# Designing a minibinder against a sulfotransferase family protein

A tryptophan, flanked by tyrosines, sits on a loop of the target, a sulfotransferase family 2 domain-containing protein from Alphaproteobacteria. Every structure and binding outcome here comes from computer prediction, not from experiment.

Target sequence: MISHPHKTIFVHIPKCGGQSIESCFLEDLGLDWESRAPLLLRPNKNPRNGPPRLAHLCAREYIQYWYATPEMFASYYTFALLRDPVDRALSIYNYLAPKRYGRRISFDRFLGTWLPEQLGKAGRAETRGRKFYFVRPQVDFVLDANGEVMVQDLILLDRLADHYPRIAAKAGLRSPLGHQNKSTKTVTRKDLTPAHHDAIREMYAADFDLIARQVQQNSTPDHG

Starting 64-residue binder: MKKKFLLLKAEDEDEMLKYGLSKISGKSDKEIEKVKEKLKEKMEAHLKRRGLKIKSIDFEIIEL

Predicted starting complex, target first:
């Protein structure tokens, strides 16, 4: 999401709670979901022009596709939400896992077969499919080619309420943080075995490393 | 010190907004007109590589 009136770029990592942030910016501009296009919250049919949903542009892709200049990206407030990779994998499963005869595939088949297959589509944009962009690692959204973070703030989703006053001040947001949407859940954290945790840690190892670094850096809540 | 820039705002055929920027601090009005033409050419080339054309353009002088 990019808001020129707020001079702000929100790198929306799928399944990291980004809809609550986008709703704040829409409300602040007097927009709704039907009128969201000014925030670059749009479908895209051209794989040479971005992901199938421009809401899910990586930080680098804003510059690469000229949706922002390098100078805009440097001068704007830039941030992303990170989520615990286990909780994100559960959210992906409950939203996106394939259904057969009205039932989702087992969580074992999701972790053992389906998710690795989607992650293996990281190659050319033309072959990725729509579901790849929901499952790709969080690091892909926020790191440059050298592995350096490209956004000014990385905020953990479970600490969002503590950090929102500072986010709102930097972005010039007037709207309060709304309630998070709850989805119907068929698998929850209590249903996970040690083998499930090990599989998620292997597939999303870089995300665990990134989050561990942010926990060490962000020990004090931001109440600005 | 803030620097002066020429901002190009282009709308492509899909009505997506694209941005280009060039530094113009210390340039004359004639030099700025040449910068406009070059920046438009770069935007046209960028969009052409994606199979797109410029639908509309606008220029604005900004400070960063």
């Amino acid at each position: 999401m990019i808001s020129h009136p707020h001079k702000t770029i929100f790198v929306h990592i799928p399944k990291c709670g980004g809809q609550s942030i986008e709703s704040c910016f829409l409300e602040d501009l007097g927009l709704d979901w039907e009128s969201r296009a000014p925030l670059l919250l749009r479908p895209n049919k051209n794989p040479r022009n971005g992901p199938p949903r421009l809401a899910h542009l990586c930080a680098r892709e804003y510059i690469q596709y000229w949706y922002a200049t390098p100078e805009m990206f440097a001068s704007y407030y830039t941030f992303a939400l990170l989520r615990d990779p286990v909780d994100r994998a559960l959210s992906i499963y409950n939203y996106l896992a394939p259904k057969r005869y009205g039932r989702r595939i087992s969580f074992d088949r999701f972790l053992g077969t389906w998710l690795p297959e989607q992650l293996g589509k990281a190659g050319r944009a033309e072959t990725r499919g729509r579901k790849f962009y929901f499952v790709r690692p969080q690091v892909d959204f926020v790191l440059d080619a050298n592995g350096e973070v490209m956004v000014q703030d990385l905020i953990l989703l479970d600490r969002l309420a503590d950090h929102y006053p500072r986010i709102a001040a930097k972005a010039g947001l007037r709207s309060p943080l709304g309630h998070q949407n709850k989805s119907t859940k068929t698998v929850t954290r209590k249903d996970l075995t040690p083998a499930h945790h090990d599989a998620i840690r292997e597939m999303y190892a870089a995300d665990f490393d990134l989050i561990a670094r942010q926990v060490q850096q962000n020990s004090t809540p931001d109440h600005g | 010190m803030k620097k002066k820039f020429l901002l190009l705002k282009a709308e492509d055929e899909d009505e997506m907004l694209k941005y280009g920027l060039s530094k113009i601090s210390g340039k004359s009005d004639k030099e700025i007109e040449k910068v406009k033409e070059k920046l438009k050419e770069k935007m046209e080339a960028h969009l052409k590589r994606r199979g797109l054309k410029i639908k509309s353009i606008d220029f604005e002088i900004i400070e960063l």

The binder's second strand pairs with the backbone of that tryptophan, target Trp66, while a binder helix leans on the same loop. Each candidate mutates the binder and is compared with the parent sequence, the best design so far.

## The second strand and its surroundings

What happens with Y19K, L21P and L64F together? Binder Tyr19 touches target His4, Tyr67 and Met72 and pairs with the Trp66 backbone. Binder Leu21 rests on target Thr69 and Glu71, and binder Leu64 on Glu71.

Result: Predicted affinity is much lower, and no reliable complex emerges. Proline lacks a backbone NH and may disrupt the strand, but any of the three could be responsible.

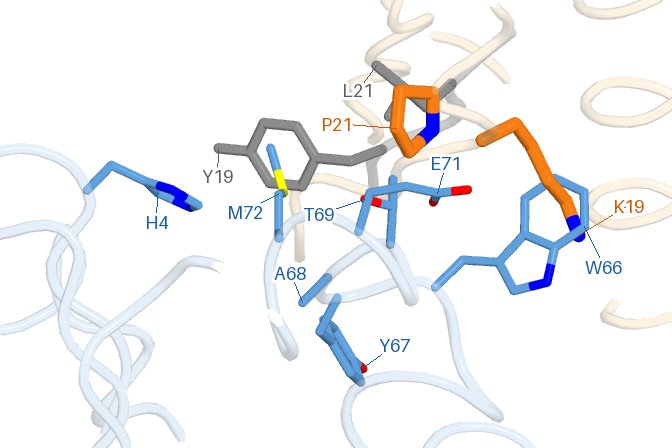
Y19K and L21P overlaid on the parent's pose near target His4, Trp66 and Glu71, with old side chains gray, new ones orange and target residues blue. Only one of the repeated predictions is pictured each time, with dashes for its possible hydrogen bonds; the text goes by what most predictions agree on, which may be fewer bonds.

How does D12P fare? Binder Asp12, on the first strand, only grazes target Asn49.

Result: Predicted binding is reduced. Pro12 makes no lasting target contact. So little is lost directly that backbone strain may be the cause.

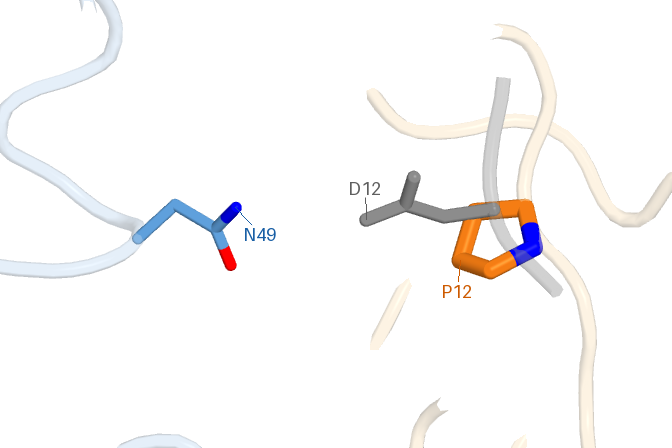
D12P beside target Asn49.

What does L21M do where the binder's branched leucine meets target Thr69 and Glu71?

Result: This candidate is expected to be a stronger binder and becomes the parent sequence. Met21 keeps both contacts and adds target Met72, while binder Phe5 gains Glu71. The longer, flexible side chain probably reaches the nonpolar Met72 more easily.

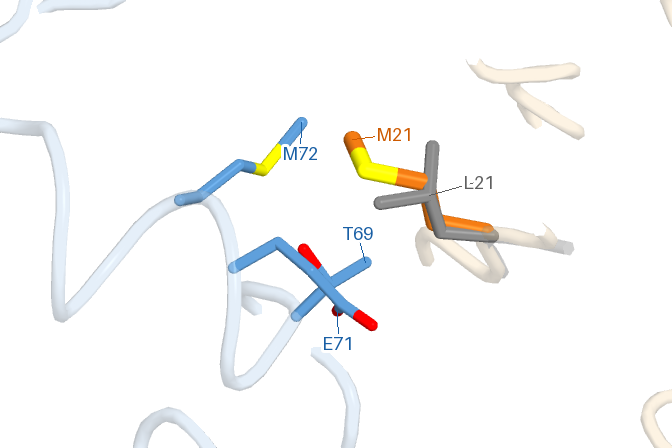
L21M with target Thr69, Glu71 and Met72.

## The binder helix

What follows from G20N, H46K and L64V? Binder Gly20 brushes target Thr69, and binder Leu64 lies against target Glu71. On the helix, His46 packs against target Tyr65 and Trp66 and hydrogen-bonds to the latter.

Result: The candidate scores far below the parent, with no dependable binding pose. Losing the histidine ring beside Trp66 is a plausible cause, though it is not isolated here.

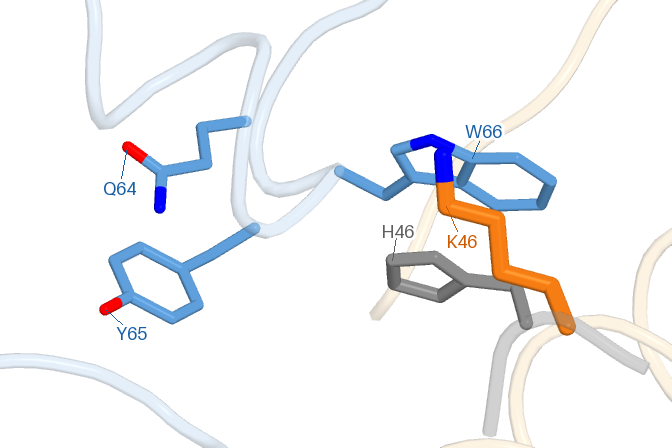
H46K near target Gln64, Tyr65 and Trp66.

How does R50W affect binding? Binder Arg50 hydrogen-bonds to the backbones of target Arg48 and Gln64 and lies against Arg48 and Tyr65.

Result: The mutation is predicted to weaken binding. Trp50 stays on Arg48 but loses Gln64 and Tyr65. Binder His46 and Leu52 also lose contacts, although binder Asp14 gains hydrogen bonds. Arginine's long reach and multiple donors probably suit these backbone carbonyls better than a rigid ring does.

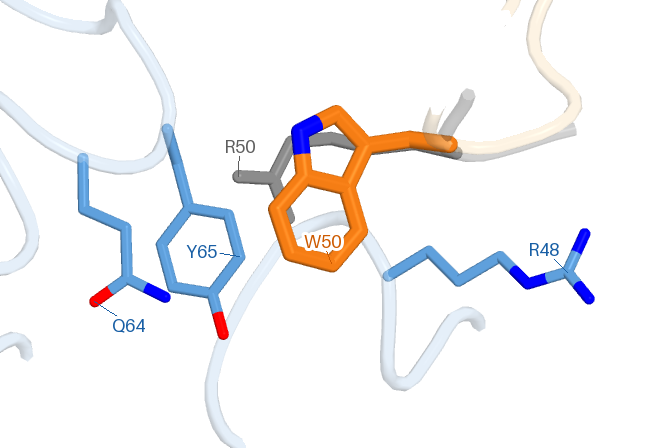
R50W with target Arg48, Gln64 and Tyr65.

## Along the paired strand

What is the effect of L7A, E15Q and Y19M? Binder Leu7 touches target Met72, and the Glu15 backbone bonds to target Arg42. Binder Tyr19 hydrogen-bonds to target His4, contacts Met72 and pairs with Trp66.

Result: Predicted binding is essentially unchanged, so the parent stays. Ala7 leaves the interface and Gln15 keeps the backbone bond. Met19 retains the pairing and touches target His4, Tyr67, Ala68 and Met72. The tyrosine's hydrogen bond to His4 appears dispensable.

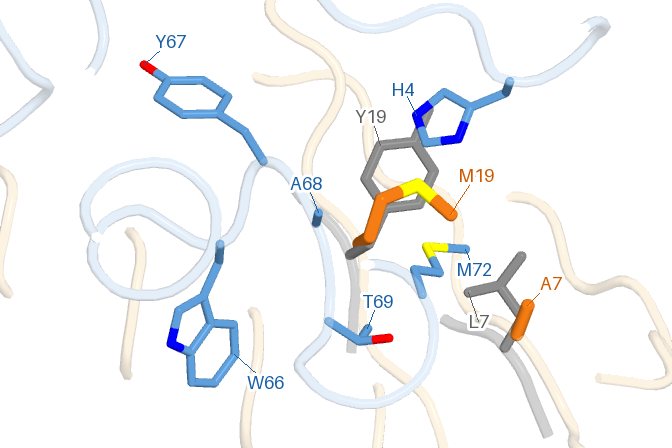
Y19M and L7A near target His4, Trp66, Tyr67 and Met72.

How do M16L, G20A and S22A fare? Binder Met16 sits against target Arg42, Leu54 and Tyr67. Binder Gly20 skims target Thr69, and Ser22 has no regular partner on the target.

Result: Predicted affinity is higher, and all three mutations carry forward. Leu16 keeps the same partners, Ala20 now meets target Trp66, and Ala22 remains out of contact. A few contacts disappear elsewhere. Leucine may fit more snugly, or alanine may steady the strand, but their contributions cannot be separated.

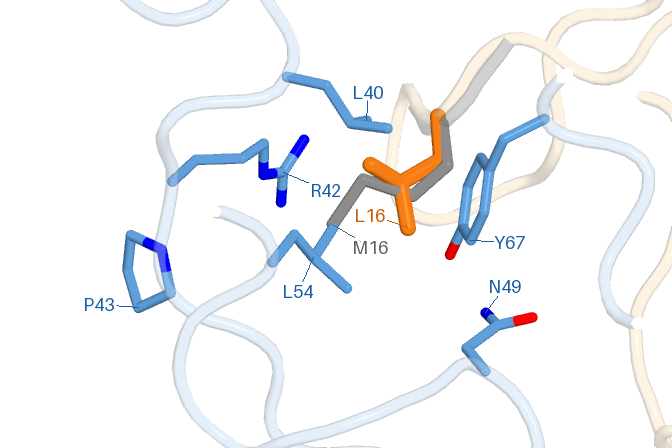
M16L among target Arg42, Leu54 and Tyr67.

What about M21Y, at the binder position touching target Thr69, Glu71 and Met72?

Result: This candidate is expected to be a weaker binder. Tyr21 gains target Pro70 and a hydrogen bond to Glu71 but gives up Met72. An exposed hydrogen bond competes with water and probably cannot repay the lost nonpolar contact.

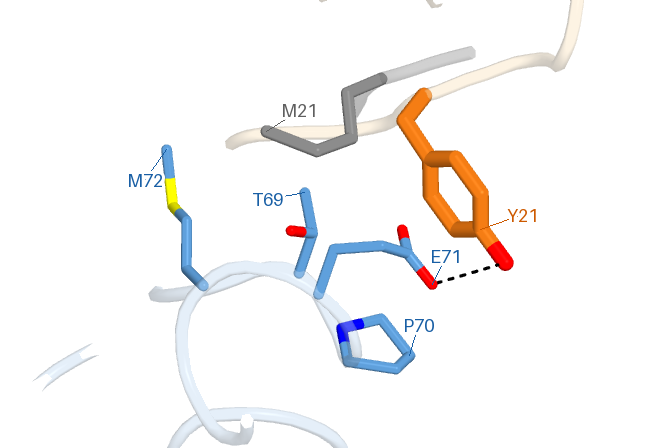
M21Y with target Thr69, Pro70, Glu71 and Met72.

What happens with L17N and Y19G? Binder Leu17 lightly touches target Trp66 and Tyr67. Binder Tyr19 contacts target His4, Tyr67 and Met72 and pairs with Trp66.

Result: Predicted binding is improved, making this the parent sequence. Asn17 only grazes Tyr67, while Gly19 forms backbone hydrogen bonds with both Trp66 and Thr69. Binder Lys9 now reaches target His4, and binder Asp12 and Asp14 bond to target Asn49 and Asn46, respectively, though Ala20 loses Trp66. Removing the ring may let the backbones draw closer, but L17N could also contribute.

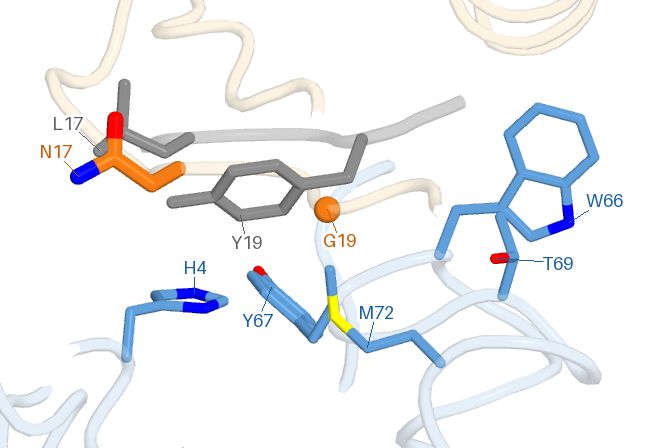
Y19G and L17N near target His4, Trp66, Tyr67 and Thr69.

## Around the target's tryptophan and asparagines

What does H46Q do on its own, where the binder's histidine rests against target Trp66?

Result: Predicted affinity is much lower, and the binder finds no convincing placement. Glutamine can hydrogen-bond but has no aromatic ring. Together with the earlier lysine candidate, this suggests that ring-to-ring packing matters here.

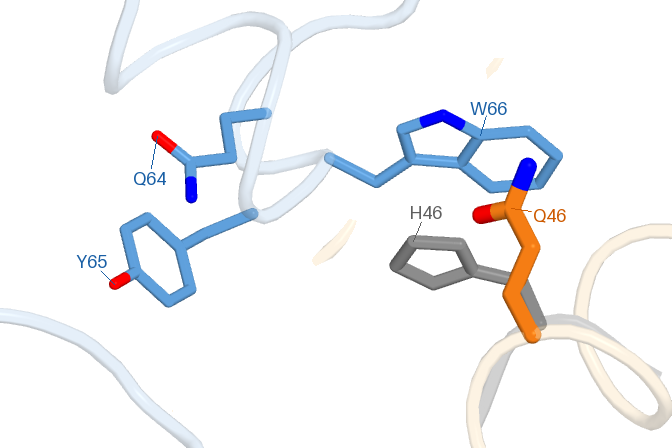
H46Q overlaid on the parent's pose beside target Gln64, Tyr65 and Trp66.

How do F5N, L16K and M21V fare? Binder Phe5 brushes target Ser75, and binder Leu16 contacts target Arg42, Asn49, Leu54 and Tyr67. Binder Met21 now lies against target Met72, Ser75 and Tyr76.

Result: The set is predicted to weaken binding greatly, leaving no trustworthy pose. Lysine would put a positive charge near Arg42, valine has less reach, and losing phenylalanine could loosen the fold. Any of these might explain the drop.

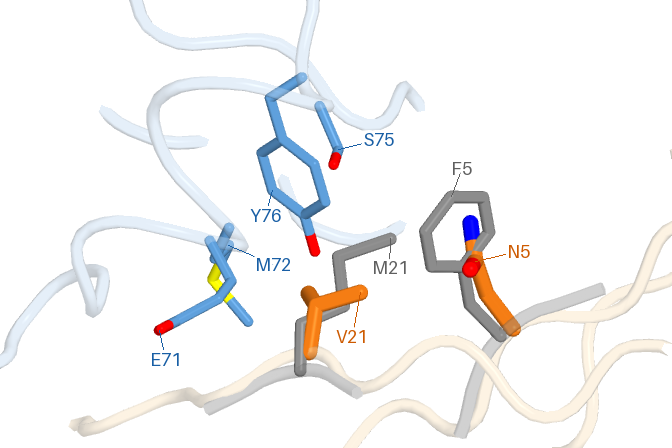
M21V and F5N overlaid on the parent's pose near target Glu71, Met72, Ser75 and Tyr76.

What follows from D12N and E15G? Binder Asp12 hydrogen-bonds to target Asn49, and binder Glu15 has only glancing contact with target Arg42.

Result: Predicted binding is sharply reduced, and the pose is uncertain. The pair removes negative charge near the target's arginines, and glycine may loosen the strand. Neither effect is tested alone.

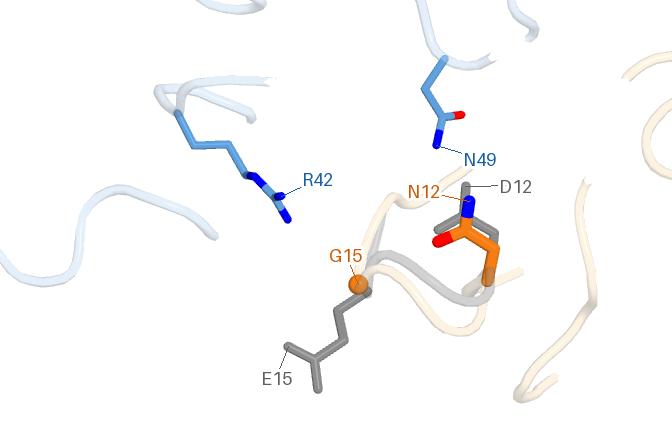
D12N and E15G overlaid on the parent's pose beside target Arg42 and Asn49.

What is the effect of K9R, A20L and L52I? Binder Lys9 touches target His4, binder Ala20 skims target Thr69 and Met72, and Leu52, in a binder loop, packs against target Arg48 and Asn49.

Result: This candidate scores far below the parent. Leu20 reaches target Trp66, but Arg9 loses His4 and Ile52 only brushes target Asn46 and Asn49. Binder Asp14 loses its bonds to those asparagines, and Gly19 its pairing with Thr69. Added bulk at 20 or altered branching at 52 may shift the binder.

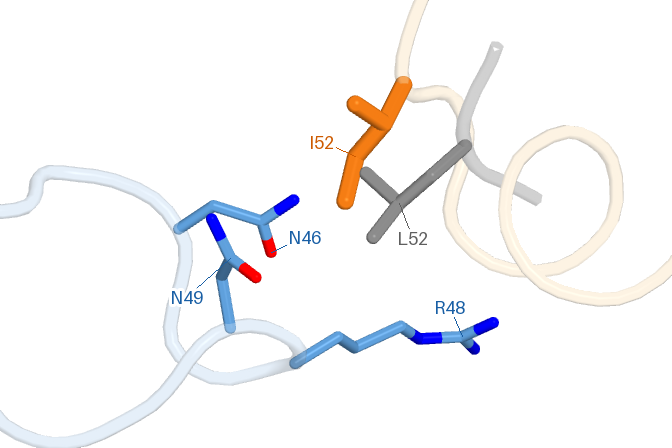
L52I with target Asn46, Arg48 and Asn49.

What happens with D12P, L16W and G19S? Binder Asp12 bonds to target Asn49, binder Leu16 contacts target Arg42, Asn49, Leu54 and Tyr67, and binder Gly19 pairs with target Trp66 and Thr69.

Result: A much weaker binder is expected. Pro12 loses Asn49, and Trp16 trades Asn49 and Leu54 for Asn44. Ser19 touches target Met72 but no longer pairs with Thr69, and binder Asp14 again loses its asparagine bonds. D12P was unfavorable alone, and the larger side chains may add crowding.

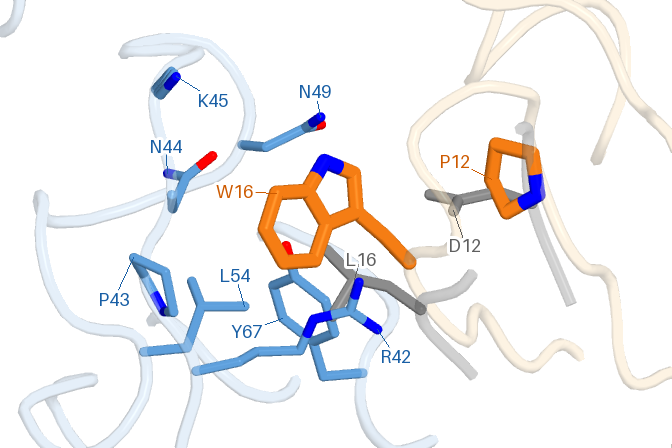
L16W and D12P near target Arg42, Asn44, Asn49, Leu54 and Tyr67.

## The strands facing the target's aromatic loop

How does K18N fare? Binder Lys18 lies along target Trp66 and Tyr67 and hydrogen-bonds to target Asn49.

Result: Predicted affinity is far lower, with no credible complex. Asparagine is probably too short both to cover the rings and to reach Asn49.

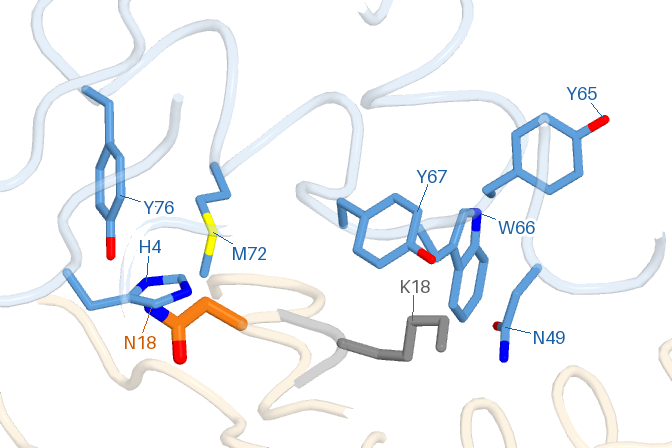
K18N overlaid on the parent's pose near target Asn49, Trp66 and Tyr67.

What do L8M, K9R and L16I do? Binder Leu8 grazes target Met72, binder Lys9 touches target His4, and binder Leu16 sits among target Arg42, Asn49, Leu54 and Tyr67.

Result: The candidate scores about level with the parent, which is retained. Met8 and Arg9 keep their predecessors' contacts, and Ile16 exchanges Asn49 for Asn44. These similar side chains appear tolerated, so K9R alone is unlikely to explain the earlier drop.

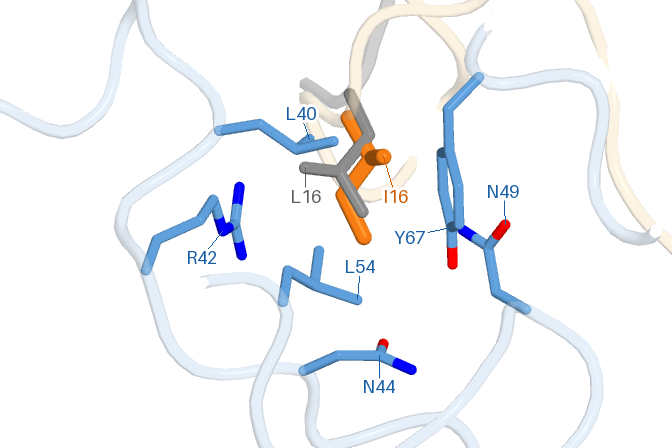
L16I among target Arg42, Asn44, Leu54 and Tyr67.

What about A20Y, where the binder's alanine lightly touches target Thr69 and Met72?

Result: Predicted binding is greatly reduced, and no pose can be trusted. A large ring probably crowds the paired strand, consistent with the asparagine and leucine candidates at this position.

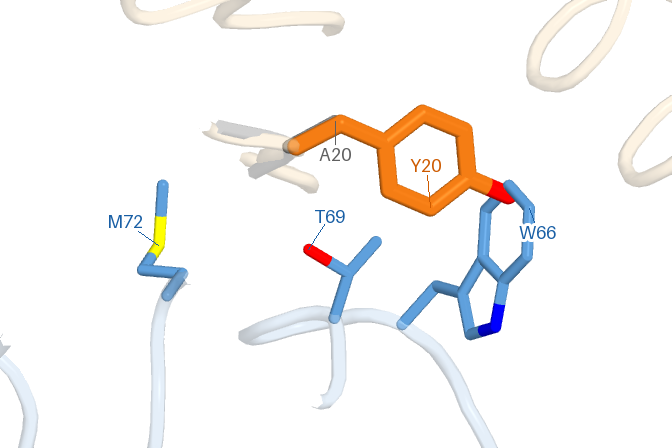
A20Y overlaid on the parent's pose beside target Trp66, Thr69 and Met72.

## What this target wants from a binder

The best design carries M16L, L17N, Y19G, G20A, L21M and S22A. Its modelled interface is confident, and its predicted affinity is much higher than the starting binder's.

Final sequence: MKKKFLLLKAEDEDELNKGAMAKISGKSDKEIEKVKEKLKEKMEAHLKRRGLKIKSIDFEIIEL

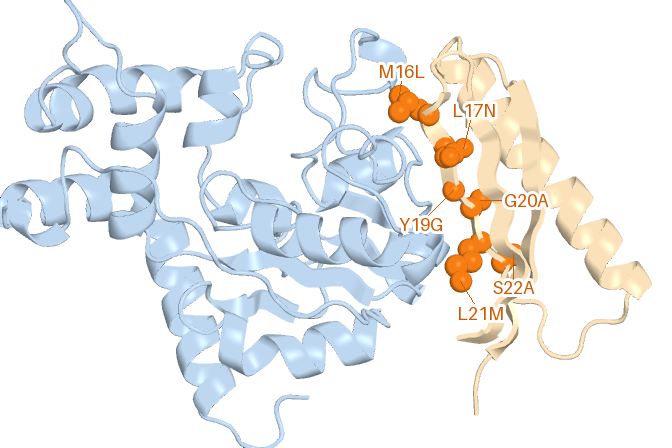
The final complex, with the target pale blue, the binder pale orange and side chains that differ from the start as orange spheres.

The predictions favor a strand paired closely with target Trp66 and Thr69, with glycine at binder position 19 and a small residue at 20. Binder Lys18 and His46 lie against target Trp66, and changing either alone brings a large predicted loss. Binder Arg50 bonds to the target backbone nearby.

On either side, the predictions favor a medium-sized nonpolar residue at binder position 16, against target Leu54 and Tyr67, and methionine at 21, reaching target Met72. Binder Asp12, Asp14 and Leu52 engage the target loop around Asn49 and seem worth keeping.

The changes to avoid are proline in the contacting strands, bulk at binder position 20, tyrosine at 21, tryptophan at 50, and short or ringless replacements at 18 and 46, respectively. Lysine or tryptophan at 16 is also suspect, although each appears only alongside other mutations.